Designing a nanobody against an archaeal HPr domain

The target, an HPr domain-containing protein from Candidatus Pacearchaeota: MLMTILSDRIEVDSRDFYEEDILIRDFLGIHQRPSRAIAILAGKYEGDVRISYGSCEADAKSEMEVMLLSVIGGETVRLKVSKKYENYFSVANNIISLMSSELMTPISTILVSTN

The starting nanobody: QVQLQESGGGLVQAGGSLTLSCAVSGLSVSDLSSGWFRQAPGKEREFVAAINDIIGSTYYTDSVKGRFTISRDNAKNTVFLQMNSLKPEDTAVYYCAAFELRPPGGKSRRPFKEYWGQGTQVTVSS

The nanobody sat on a helical patch around the target's Met64, Met67 and Leu68, while its CDR3 loop ran along a strand carrying the target's Cys56 and Glu57. Residues are numbered sequentially along each chain, not by an antibody scheme. All structures and outcomes here are computed predictions, untested by experiment.

1. The first mutant put tyrosine in place of Arg102 and isoleucine in place of Phe112, both in CDR3, and was predicted to bind worse than the start. Arg102 had formed a salt bridge with the target's Glu65, and Phe112 had rested on its Met64, Glu65 and Leu68. No reliable pose emerged, but losing the charge, the ring or both could explain the drop.

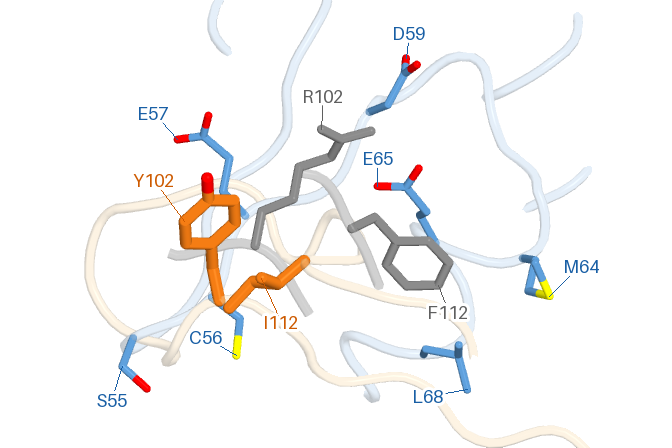
Tyr102 and Ile112 overlaid on the earlier pose near the target's Glu57, Glu65 and Leu68, with old side chains gray, new ones orange and target residues blue. These views use one predicted model apiece and draw its polar contacts as dashes; the description keeps to bonds found in a majority of the models.

2. Glutamine in place of Gly105 and phenylalanine in place of Glu114, also in CDR3, were predicted to diminish binding. Gly105's backbone had hydrogen-bonded to the target's Glu57, while Glu114 only grazed its Met64. The mutant's placement was uncertain; the loop may need glycine's freedom to bend here.

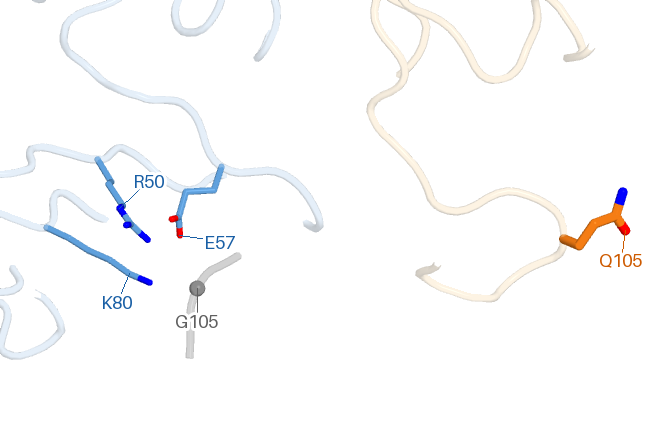
Gln105 overlaid on the earlier pose near the target's Arg50, Glu57 and Lys80.

3. With glycine in place of Leu101 and threonine in place of Gly105, the nanobody was a poorer predicted binder, with no dependable pose. Leu101 had nestled against the target's Cys56, Leu68 and Leu69, a hydrophobic surface that glycine cannot cover. Threonine may also have disturbed the backbone bond to the target's Glu57.

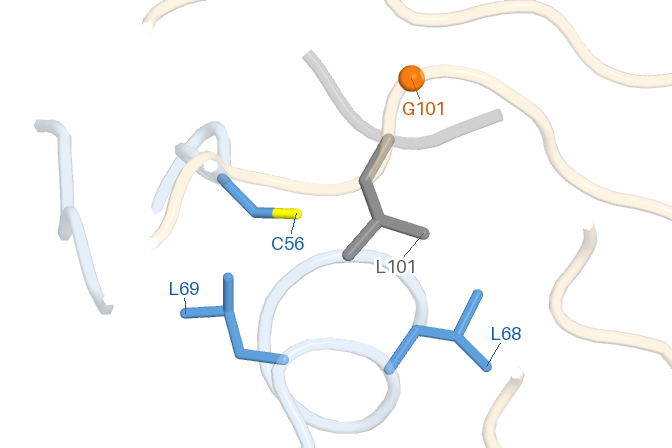
Gly101 overlaid on the earlier pose near the target's Cys56, Leu68 and Leu69.

4. Tyrosine in place of CDR3's Arg109, with serine in place of Phe112, was predicted to be deleterious. Arg109 had no steady target contact, so suspicion fell on trading the ring over the target's Leu68 for a small polar group. The pose was too uncertain to confirm this.

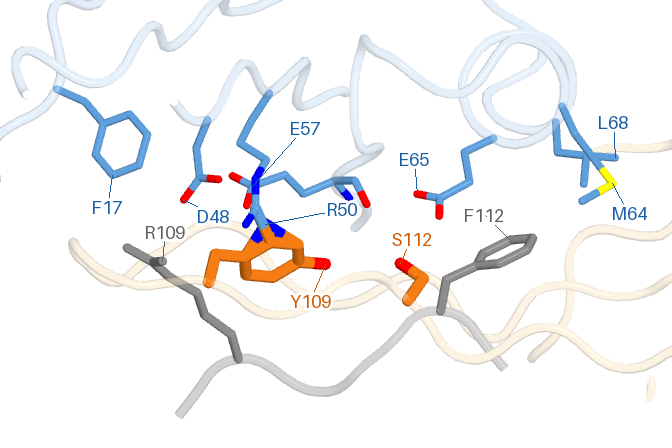
Tyr109 and Ser112 with the target's Asp48, Arg50, Glu65 and Leu68.

5. Threonine in place of Ser28 in CDR1 and valine in place of Pro104 in CDR3 gave a mutant expected to be a weaker binder. Ser28 had no lasting hold on the target, while Pro104 lay against its Ser55 and Cys56. Without a trustworthy pose, the contacts offered no explanation.

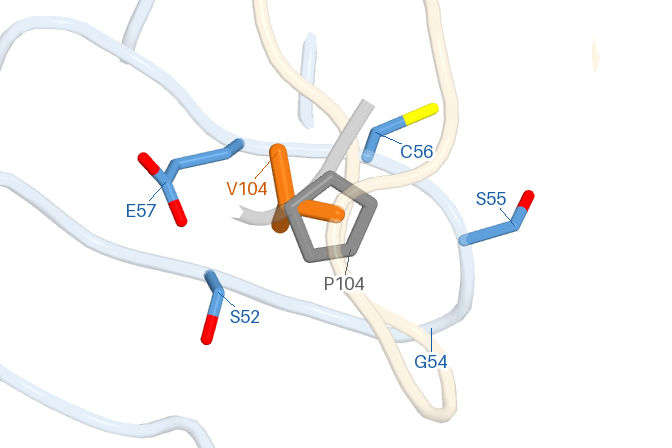
Val104 overlaid on the earlier pose near the target's Ser55 and Cys56.

6. Asparagine in place of Arg109 and tryptophan in place of Glu114 were predicted to bind worse. Neither original residue had much contact with the target, and the mutant could not be placed with confidence, so the cause remained unclear.

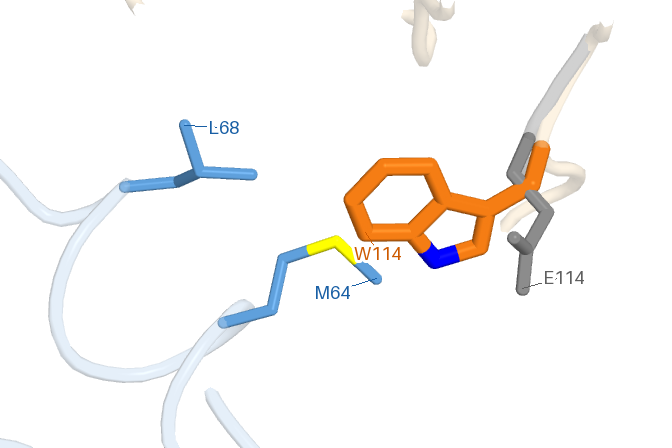
Trp114 overlaid on the earlier pose near the target's Met64 and Leu68.

7. Aspartate in place of Tyr59 in CDR2 and tyrosine in place of Phe99 in CDR3 were predicted to diminish binding. Tyr59 had leaned on the target's His31 and Ser70, and Phe99 on its Met64 and Leu68. The new pose was unresolved, but aspartate gives up a broad ring, and tyrosine brings a hydroxyl toward a greasy patch. Either could be costly.

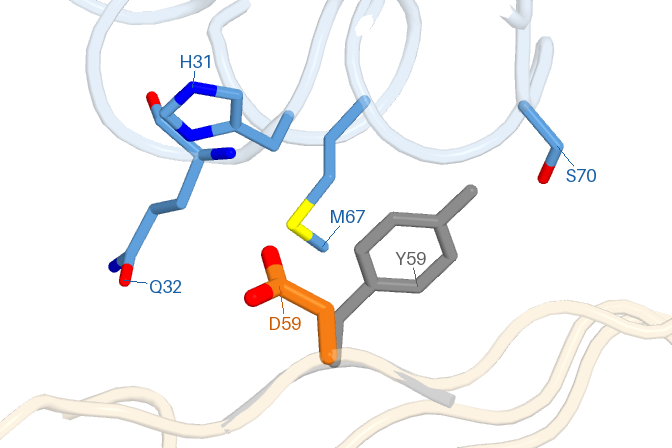
Asp59 of the binder overlaid on the earlier pose near the target's His31 and Ser70.

8. Arginine in place of Ser57 in CDR2 and valine in place of Pro104 were predicted to boost binding greatly. Serine had made no steady contact, whereas the longer arginine reached the target's Ile72. Val104 kept proline's packing on the target's Ser55 and Cys56 and added a backbone hydrogen bond with Ser55, plausibly because it has the amide hydrogen that proline lacks. The same valine had fared poorly in mutant 5, so arginine may have mattered, though neither was tested alone. This became the best design so far, and both changes were carried forward.

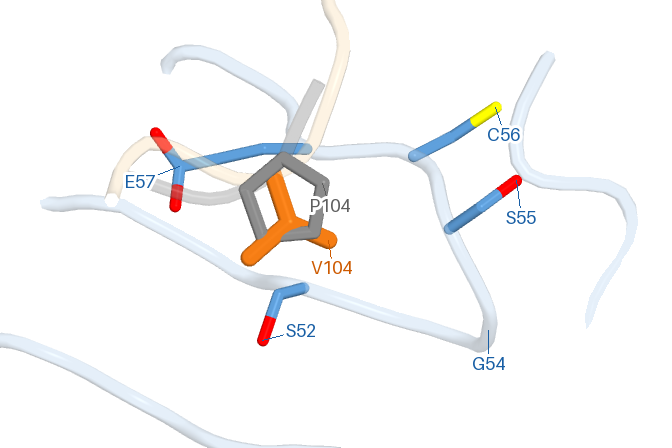
Val104 beside the target's Ser55 and Cys56.

9. Tyrosine in place of Ala50 in CDR2 and glutamine in place of Pro103 in CDR3 made a much poorer predicted binder than mutant 8. The binder's Ala50 had just brushed the target's Leu68, and Pro103 its Ser55 to Glu57 stretch. No convincing pose was found; tyrosine may have crowded the interface, or the loop may have missed proline's rigidity.

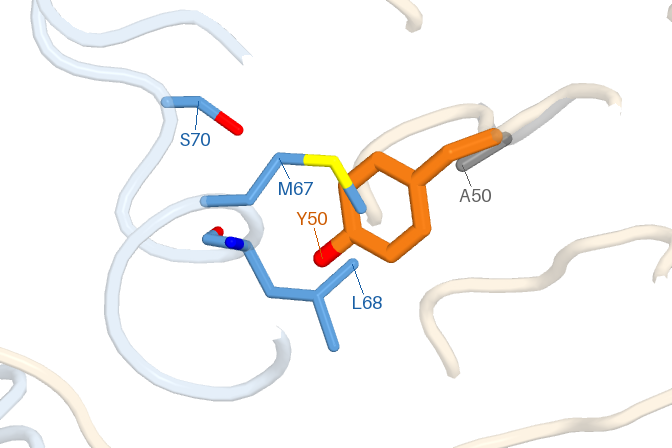
Tyr50 overlaid on the earlier pose near the target's Met67, Leu68 and Ser70.

10. Leucine in place of Pro103 and histidine in place of Phe112 were predicted to be strongly deleterious, again without a settled pose. Besides removing the proline, this swapped the ring on the target's Glu65 and Leu68 for a smaller, more polar one, probably a poorer partner for leucine.

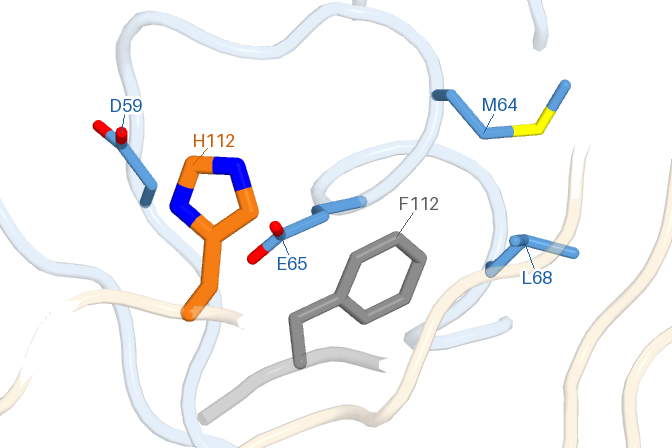
His112 with the target's Met64, Glu65 and Leu68.

11. With threonine in place of Ser34 in CDR1 and glycine in place of Arg110 in CDR3, the nanobody was expected to be a much stronger binder. Neither position held steady contact with the target before or after. Nearby, however, the binder's Lys107 gained a backbone hydrogen bond to the target's Arg50, and Arg109 gained salt bridges with the target's Asp48 and Asp59. Glycine may have let the loop settle differently, though Thr34 could also have contributed. Both changes were kept in the new best design so far.

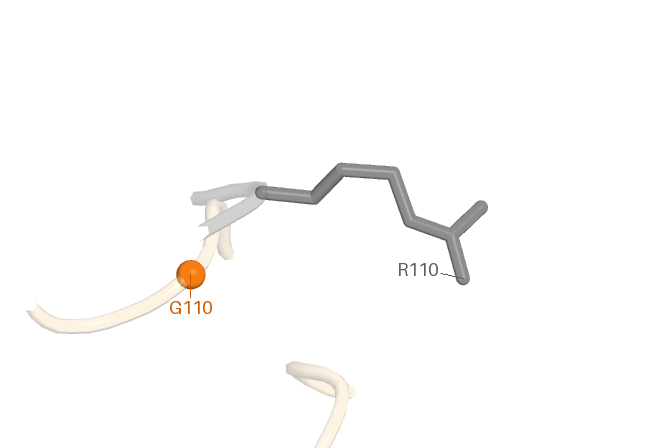
Gly110, with no target residue close enough to be drawn.

12. Phenylalanine in place of Val104 and alanine in place of Gly106 were predicted to bind far worse than mutant 11. Phe104 kept valine's contacts and also reached the target's Ser52, but Ala106 lost glycine's backbone hydrogen bond to the target's Arg50. The backbone bonds from Gly105 to the target's Glu57 and from Lys107 to its Arg50 vanished too. Added bulk seems to have shifted a closely fitted loop.

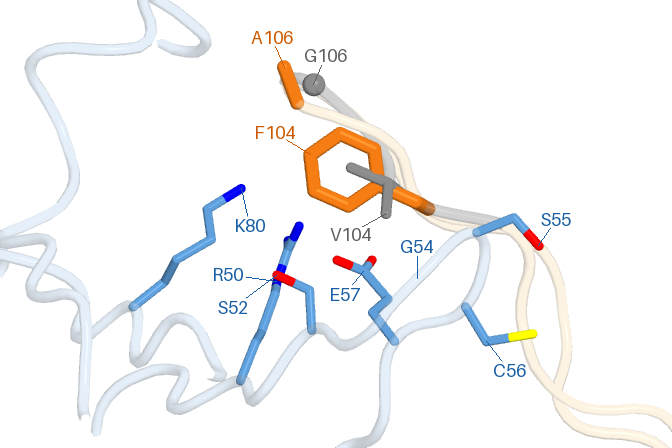
Phe104 and Ala106 near the target's Arg50, Ser55, Cys56 and Glu57.

13. Histidine in place of Arg102 and threonine in place of Arg109 were predicted to diminish binding sharply. Arg102 had paired with the target's Glu65, and Arg109 with its Asp48 and Asp59. The pose became unreliable, perhaps because shorter, largely uncharged side chains cannot sustain those salt bridges.

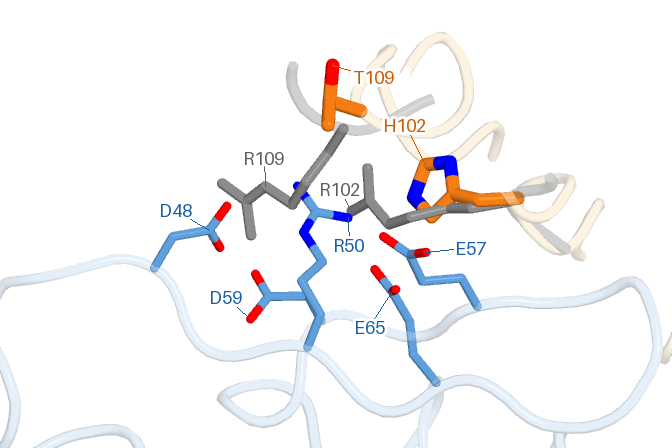
His102 and Thr109 with the target's Asp48, Asp59 and Glu65.

14. Asparagine in place of Ser108 and lysine in place of Arg109 were predicted to be roughly neutral. Asn108, like serine, only skimmed the target's Arg50. Lysine kept the packing on the target's Asp48 and Arg50 and the salt bridge to its Asp59, but lost the bridge to Asp48, while Gly105 gained a backbone hydrogen bond to the target's Lys80. A long, positive side chain apparently sufficed. Mutant 11 remained the best design so far.

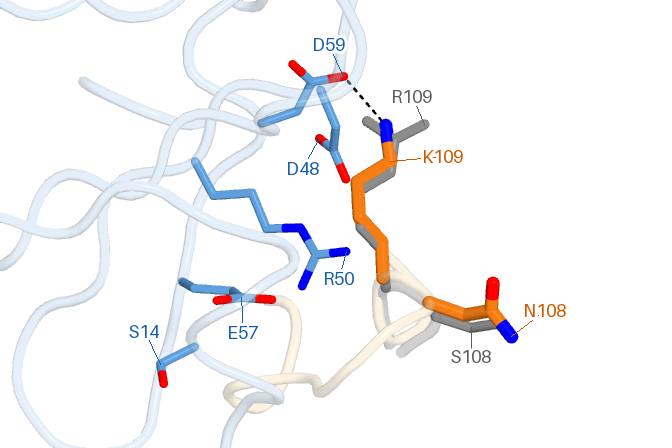
Asn108 and Lys109 near the target's Asp48, Arg50 and Asp59.

15. Histidine in place of Lys107 and tyrosine in place of Arg109 gave a far poorer predicted binder that could not be positioned reliably. Lys107 had bonded to the target's Arg50 through its backbone, which histidine could in principle do too. The missing charge facing the target's Asp48 and Asp59 was therefore the likelier cause.

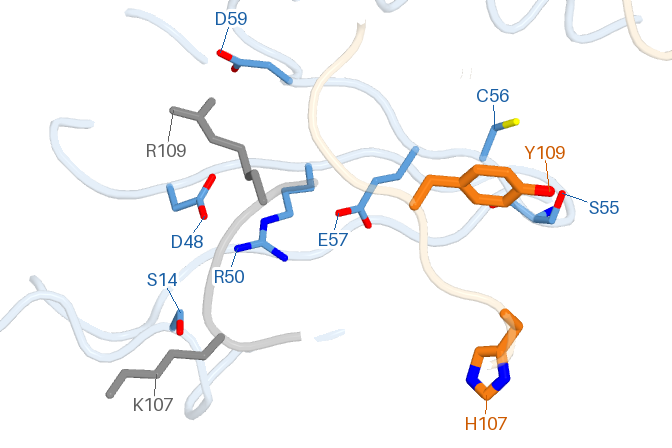
His107 and Tyr109 overlaid on the earlier pose near the target's Asp48, Arg50 and Asp59.

The overall best was mutant 11, carrying Thr34, Arg57, Val104 and Gly110. It was predicted to bind far better than the start, with a moderately confident interface.

Its sequence: QVQLQESGGGLVQAGGSLTLSCAVSGLSVSDLSTGWFRQAPGKEREFVAAINDIIGRTYYTDSVKGRFTISRDNAKNTVFLQMNSLKPEDTAVYYCAAFELRPVGGKSRGPFKEYWGQGTQVTVSS

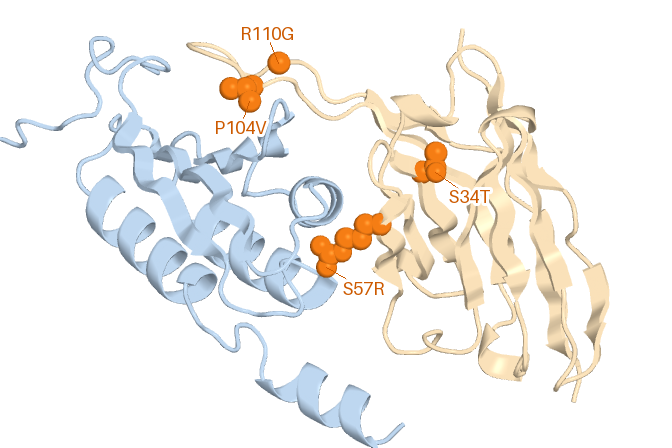
The whole final complex, with the target pale blue, the binder pale orange and the side chains that differ from the start as orange spheres.

Changes always came in pairs, so lessons about single positions are inferences. The predictions favor hydrophobic cover for the target's Met64, Met67 and Leu68, supplied by the binder's Phe37, Phe47, Phe99, Leu101 and Phe112. They also favor long, positive side chains at binder position 102, facing the target's Glu65, and at 109, facing its Asp48 and Asp59. In CDR2, Arg57 reached the target's Ile72 and hydrogen-bonded to the backbone of its Leu28 and Ser70, while Tyr59 covered its His31 and Ser70. The binder's framework added Thr61 against the target's Gln32 and Asp62 against its Arg33.

Along the target's Arg50, Ser55 and Glu57, the predictions favor backbone hydrogen bonds from a compact CDR3, with Pro103, Val104 and glycines at 105, 106 and 110. They disfavor adding bulk at binder positions 104 to 106 or at 50, making the hydrophobic contacts smaller or more polar, and removing the charge at 102 or 109.